# Editing a nanobody against HxsD

The target is the His-Xaa-Ser system protein HxsD from Pasteurellaceae.

Target sequence: MSILDKNSIDIINIEGNQCFLIITDHLEWNDEHLYFLKDKLNLYLYYLESGEVYLNTSEAKEKEMVIKLICKFKPRKYDMIILNNIKDALKTQNVDFIYEIAIK

Starting nanobody, numbered sequentially along the chain: QVQLQESGGGLVQAGGSLRLSCTTSGFTSPPRSVSWFRQAPGEEREFVGAILRFLDVTYYADSVKGRFTISRDNAKNTFYLQMNSLKTEDTAVYYCAALAPRNSGGGSRTNYLYWGQGTQVTVSS

Modelled complex:
């Protein structure tokens, strides 16, 4: 499961009061990567907004929802601008968006 | 209190049509989404379709795409599931569900999926 899989949620992790919907991202940063990220985010937003996440993962009920991108490669400066725009857009919908660089 | 009530279920022959209604009440603001799910005997509840406010779109499971349509009447606080070209495998209890903040006002950053009681649809051959 990864950012290239248009039909699945890669990882769901519950930590305290937060439910993390995790994207595992092995791609080098370019325009094609940004395209796959957009498609993957749309799937995640559909899963959240339709309520399927609460049916399939009962522990997600009443948790704060966070989409987390775990990247193999460090975003370029341009990519970080795009990621910040995504974060701001999701914040208006009461969904946090964060990213991390996979070290291990 | 928040309530969802389905209606319009019944017995219908294969190839026929049926319209389900989901009437909502008790919400302080419009739900973020209204979704339809179904559950056949001995099966897990499965997604049928949704009308999503944030994306301003409708989504459908592949098994019903092209046959089912979700619509809304804001004046009546009612959502509809129009089911056409019904098949025997569509036999199930149909539930509507609404995604909205919890009314008790504790964690405003969280959402809750409110469920109706369900309505039976039986498709005979």
């Amino acid at each position: 499961m990864s950012i290239l899989d248009k039909n699945s949620i890669d990882i769901i992790n519950i930590e305290g009061n937060q439910c993390f919907l995790i994207i595992t991202d092995h791609l080098e940063w370019n325009d094609e990567h940004l395209y796959f990220l957009k498609d993957k985010l749309n799937l995640y937003l559909y899963y959240l907004e339709s309520g399927e996440v609460y049916l399939n993962t009962s522990e997600a009920k009443e948790k704060e929802m966070v989409i987390k991108l775990i990247c193999k490669f460090k975003p370029r400066k341009y990519d970080m601008i795009i990621l910040n725009n995504i974060k701001d857009a999701l914040k208006t919908q009461n969904v946090d968006f964060i990213y991390e660089i996979a070290i291990k | 209190q928040v309530q969802l009530q389905e209606s319009g279920g019944g017995l219908v022959q294969a190839g026929g049509s049926l319209r389900l209604s989901c009437t909502t009440s008790g919400f302080t603001s419009p739900p973020r989404s209204v979704s339809w799910f179904r559950q056949a005997p001995g099966e897990e509840r499965e997604f049928v379709g949704a009308i999503l406010r944030f994306l301003d779109v409708t989504y459908y499971a592949d098994s019903v795409k092209g046959r089912f349509t979700i619509s809304r009447d804001n004046a009546k606080n009612t959502f509809y599931l129009q089911m056409n070209s019904l098949k025997t495998e569509d036999t199930a209890v149909y539930y509507c569900a609404a995604l909205a903040p919890r009314n008790s006002g504790g964690g405003s950053r969280t959402n809750y999926l409110y469920w109706g009681q369900g309505t039976q649809v039986t498709v005979s051959s």

All the structures and binding effects described here come from computation, and none has been measured.

## CDR1 and CDR3

What happens when the first round changes the binder's Arg32 to Ala in CDR1? Predicted affinity decreases sharply. The arginine forms a salt bridge with target Glu49 and a hydrogen bond to the backbone of target Gln93. Alanine's methyl group can do neither, which may be why the variant cannot be placed reliably on the target. The starting design remains the template, the best design so far and the basis for the next edit.

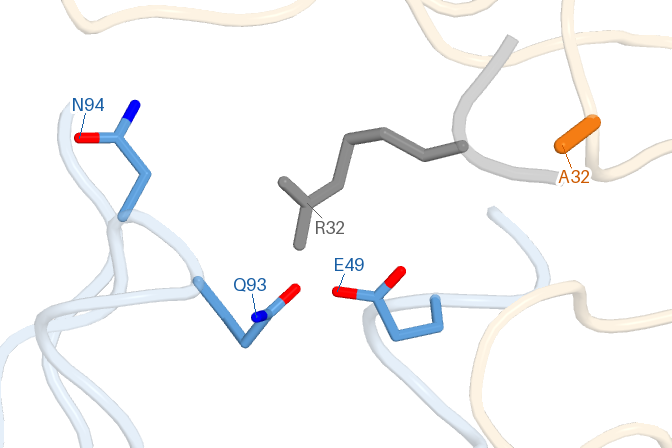
Arg32 to Ala, overlaid on the earlier pose, with the old side chain in gray, the new one in orange and target Glu49, Gln93 and Asn94 in blue. Dashes in these pictures mark polar contacts in a single prediction; only those that persist from model to model count as bonds in the text.

How does Tyr112 to Lys in the binder's CDR3 fare? It is strongly disfavored by the calculation. The tyrosine rests against target Glu62, whereas the lysine variant has no dependable binding geometry. A positive charge beside a glutamate is evidently no guarantee of a useful salt bridge.

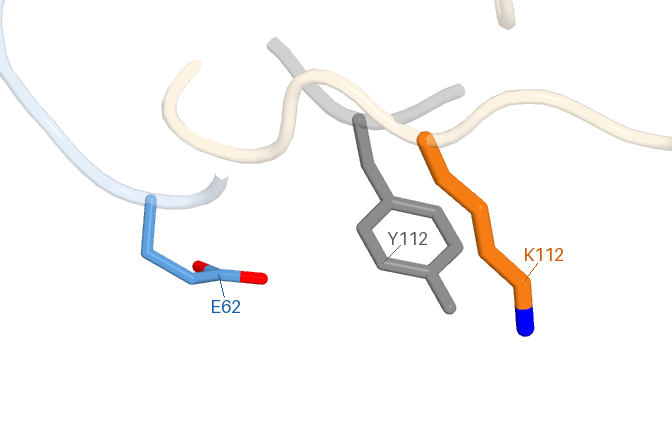
Tyr112 to Lys, shown with target Glu62.

What about Thr110 to Ile in the same loop? The modelled interface improves, and this design becomes the template. Threonine touches target Glu62, Lys63 and Glu64. Isoleucine keeps only the Glu62 contact, while binder Phe37 in the framework gains one with target Glu52. Trading a hydroxyl for more hydrocarbon may suit the nonpolar stem of the Glu62 side chain.

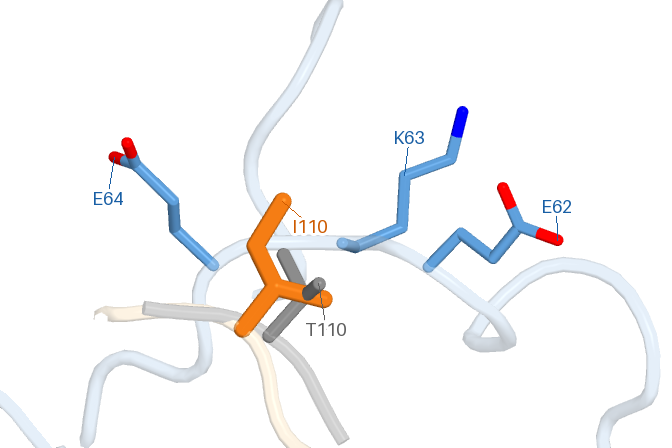
Thr110 to Ile, with target Glu62, Lys63 and Glu64.

What does Leu99 to Arg do near the start of the binder's CDR3? It is predicted to destabilize the complex severely. Leucine lies against target Tyr54, and with arginine no convincing arrangement of the partners emerges. A long, charged side chain probably fits poorly where a compact hydrophobic one meets the ring.

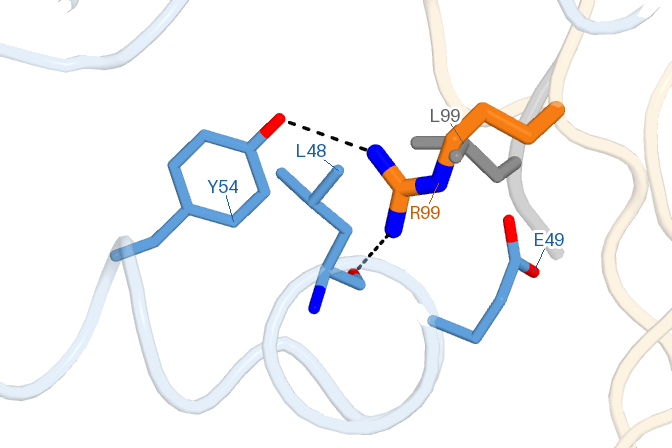
Leu99 to Arg, with target Leu48, Glu49 and Tyr54.

Further along CDR3, what comes of Tyr112 to Ile? Predicted affinity increases, so Ile112 joins Ile110 in the template. Both the old and new side chains contact target Glu62, and binder Phe37 gives up its contact with target Glu52. The contacts alone do not explain the gain, though a smaller, branched side chain may settle more easily against Glu62.

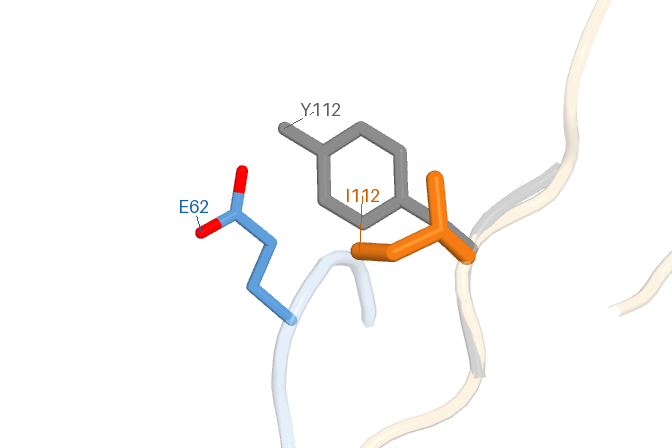
Tyr112 to Ile, beside target Glu62.

## The loops facing target Glu49 and Asn94

How does the binder respond to Arg53 to Phe in CDR2? The modelled interface deteriorates. Arg53 uses its backbone to hydrogen-bond with target Glu49, while phenylalanine makes no lasting contact. Binder Phe54 also loses its backbone bond to Glu49, binder Leu55 leaves target Asn42, and binder Ser33 switches its bond to the Glu49 backbone. The loop appears to shift, and new contacts between binder Arg32 and target Gln93 do not compensate.

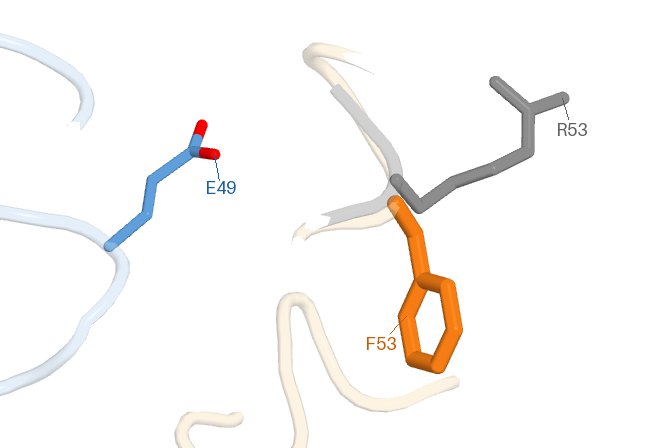
Arg53 to Phe, shown with target Glu49.

What follows from Pro101 to Leu in the binder's CDR3? The edit is disfavored by the calculation. Proline only grazes target Asn94, and leucine makes fuller contact. However, binder Ser108 trades its hydrogen bond to Asn94 for one to target Glu64, binder Arg109 loses its packing against Glu64, and binder Asn111 loses its bond to the backbone of target Gln93. Proline's rigid ring may be holding the loop in shape.

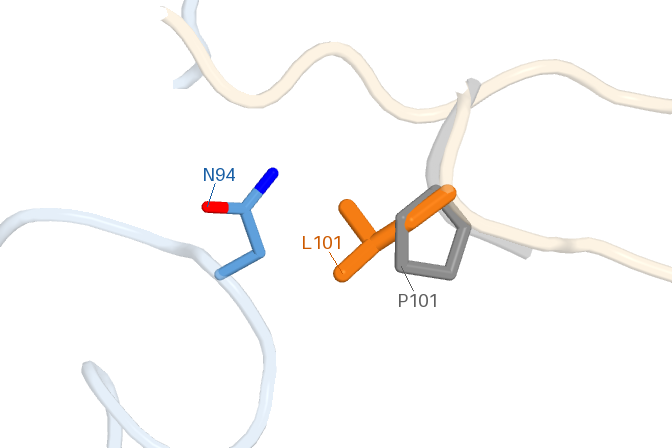
Pro101 to Leu, next to target Asn94.

And Asn111 to Tyr, also in CDR3? Predicted affinity decreases steeply. Like asparagine, tyrosine touches target Asn94 and hydrogen-bonds to it and to the backbone of target Gln93. Binder Arg109 and Ile110 gain contacts, but binder Phe54 leaves target Ala89, and the backbones of binder Leu55 and Ser108 lose their bonds to target Glu49 and Asn94, respectively. Making room for the ring may disturb both loops.

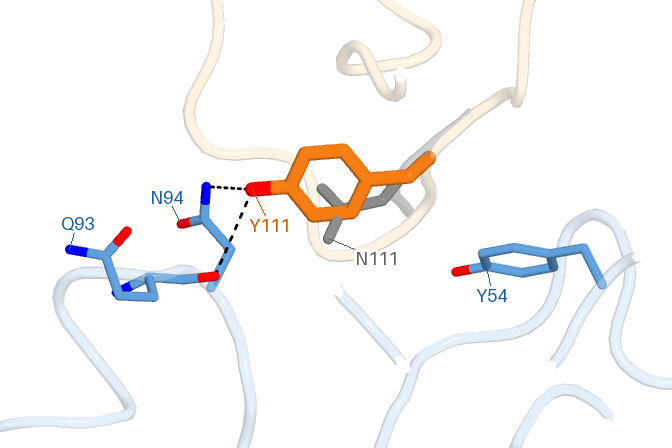
Asn111 to Tyr, with target Tyr54, Gln93 and Asn94.

## The contacts at target Tyr46 and Glu62

What is the effect of Tyr59 to Trp in the binder's CDR2? Predicted affinity is essentially unchanged, and the template keeps tyrosine. Both rings lean on target Tyr46, and the larger tryptophan also reaches target Leu43. That extra contact brings no clear benefit.

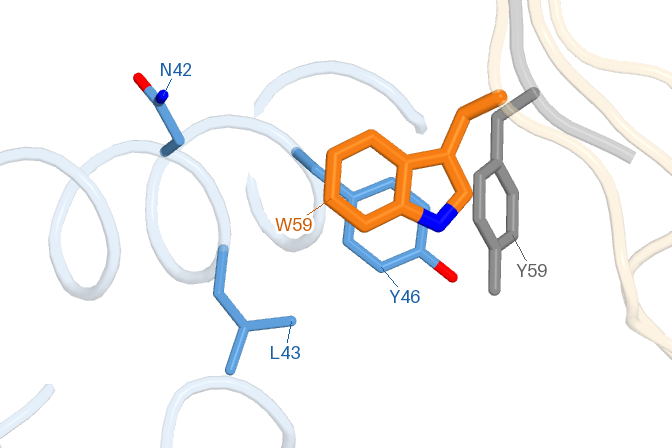
Tyr59 to Trp, with target Asn42, Leu43 and Tyr46.

Staying in CDR2, how does the binder's Leu55 to Tyr turn out? It is predicted to destabilize the complex. Leucine nestles among target Asn42, Leu45 and Tyr46, and its backbone bonds to target Glu49. Tyrosine holds none of these contacts, and its binder neighbors Leu52 and Phe54 lose some of theirs. The longer, flatter side chain probably cannot fit this patch of helix.

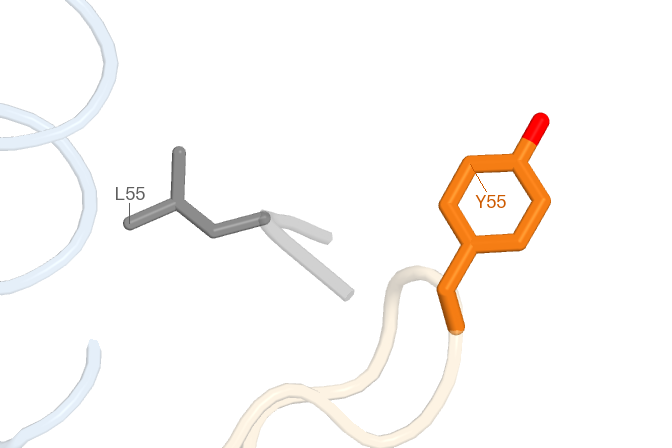
Leu55 to Tyr, with the old binder overlaid on the new pose and no target residue near enough to draw.

What does a round with Ile112 to Phe in the binder's CDR3 show? The modelled interface deteriorates markedly. Isoleucine sits against target Glu62, which phenylalanine only brushes. Binder Arg109 also loses its packing with target Glu64 and its backbone bond to target Asn94. Since isoleucine outperforms tyrosine, lysine and phenylalanine here, compact shape seems to matter beyond hydrophobicity alone.

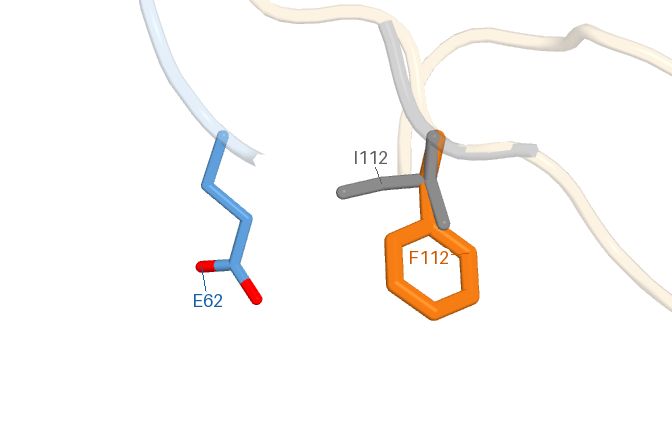
Ile112 to Phe, shown with target Glu62.

## CDR1 and CDR2 at target Glu49

What happens with Ser33 to Thr in the binder's CDR1? Predicted affinity decreases. Either residue touches target Glu49 and hydrogen-bonds to it, but with threonine the backbone of binder Leu55 loses its own bond to that glutamate. Even an added methyl group may disturb the network around Glu49.

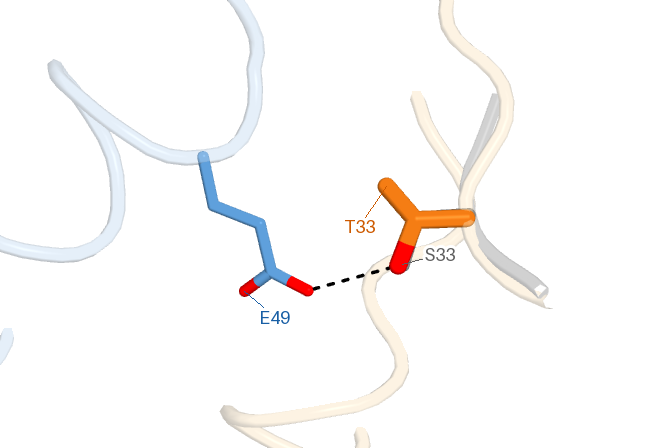
Ser33 to Thr, beside target Glu49.

How about Ser33 to Tyr at the same position? The calculation disfavors it heavily. Serine's close, hydrogen-bonded contact with target Glu49 gives way to a complex too uncertain to interpret. Serine, threonine and tyrosine all carry a hydroxyl, and the outcome worsens as they grow, which suggests that space is tight.

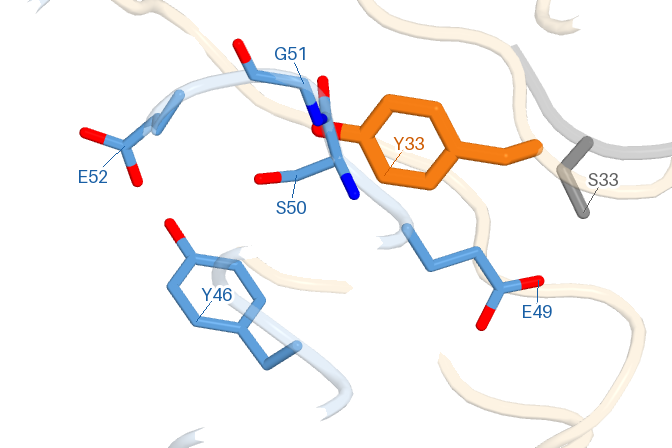
Ser33 to Tyr, overlaid on the earlier pose, with target Tyr46, Glu49, Ser50, Gly51 and Glu52.

Where does Phe54 to Arg in the binder's CDR2 lead? It is predicted to destabilize the complex greatly. Phenylalanine lies against target Leu45, Ala89 and Gln93, with a backbone bond to target Glu49. Arginine exchanges all of this for packing and a salt bridge with Glu49, and nearby contacts rearrange, with binder Phe47 leaving target Tyr46. The new charge pair apparently cannot replace a ring that spans two helices.

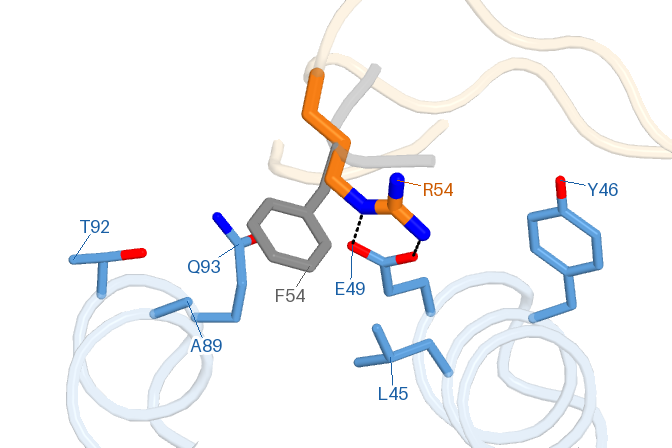
Phe54 to Arg, with target Leu45, Tyr46, Glu49, Ala89, Thr92 and Gln93.

## Target Glu62 and the helical tyrosines

What does Arg102 to Lys do in the binder's CDR3? The calculation has no real preference, so arginine stays in the template. Both side chains form a salt bridge with target Glu62, suggesting that either positive group can serve here.

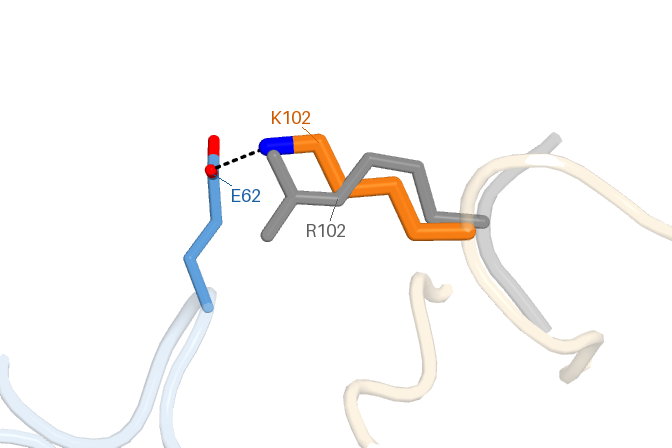
Arg102 to Lys, next to target Glu62.

How does Tyr59 to Thr in the binder's CDR2 play out? Predicted affinity decreases by a wide margin. Threonine still touches target Tyr46, but binder Phe47 no longer does. At target Glu49, binder Arg53 loses its backbone bond and binder Ser33 shifts its bond to the glutamate's backbone, although binder Arg32 regains its salt bridge. Given that tryptophan is tolerated, a large ring at position 59 may brace this region.

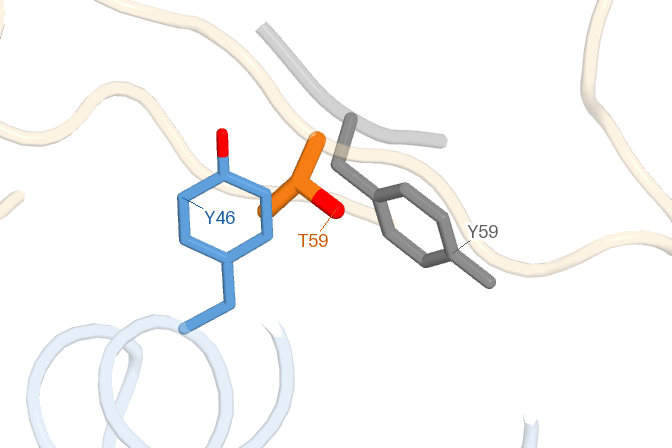
Tyr59 to Thr, shown with target Tyr46.

What results from Leu99 to Pro in the binder's CDR3? The modelled interface deteriorates drastically. The template's leucine contacts target Tyr54, while the proline variant finds no trustworthy placement. Proline has less reach and constrains the backbone, so like arginine it may be unable to reproduce leucine's fit.

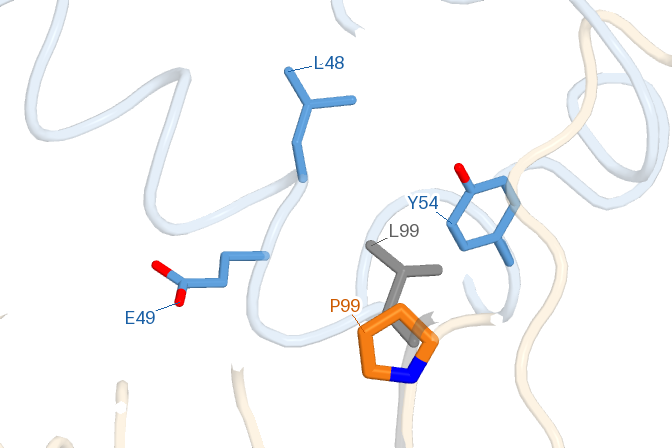
Leu99 to Pro, overlaid on the earlier pose, with target Leu48, Glu49 and Tyr54.

## The whole interface

The best design carries Thr110 to Ile and Tyr112 to Ile, and the calculation strongly favors it over the starting nanobody.

Its sequence: QVQLQESGGGLVQAGGSLRLSCTTSGFTSPPRSVSWFRQAPGEEREFVGAILRFLDVTYYADSVKGRFTISRDNAKNTFYLQMNSLKTEDTAVYYCAALAPRNSGGGSRINILYWGQGTQVTVSS

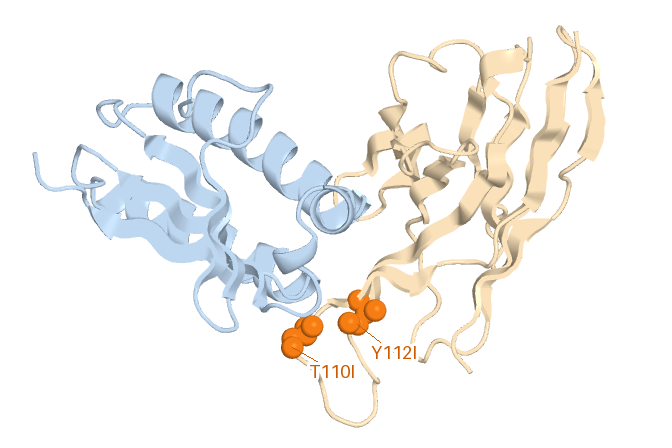
The final complex, with the target in pale blue, the binder in pale orange and the edited side chains Ile110 and Ile112 as orange spheres.

Along the target helix bearing Tyr46 and Glu49, the predictions favor close packing supported by hydrogen bonds. The binder does best with a small serine at 33, phenylalanine at 54, leucine at 55 and a large aromatic at 59, while the backbone of residues 53 to 55 bonds to target Glu49. Binder Arg32 matters in the starting design, although it has no steady contact in the final one. The binder's framework residues Phe37, Arg45 and Trp115 gather around target Leu55, but no round tests them.

In the binder's CDR3, the predictions favor aliphatic side chains: leucine at 99 against target Tyr54, and isoleucines at 110 and 112 against target Glu62. Arginine or lysine at 102 supplies the salt bridge to that glutamate, and binder Pro101 and Asn111 are best kept beside target Asn94.

The calculations argue against extra bulk at binder positions 33, 55 and 111, phenylalanine at 53 or 112, proline at 99, and new positive charges at 54, 99 or 112. Although this surface is rich in glutamates, its modelled preference is for side chains that fit well and leave the neighboring hydrogen bonds intact.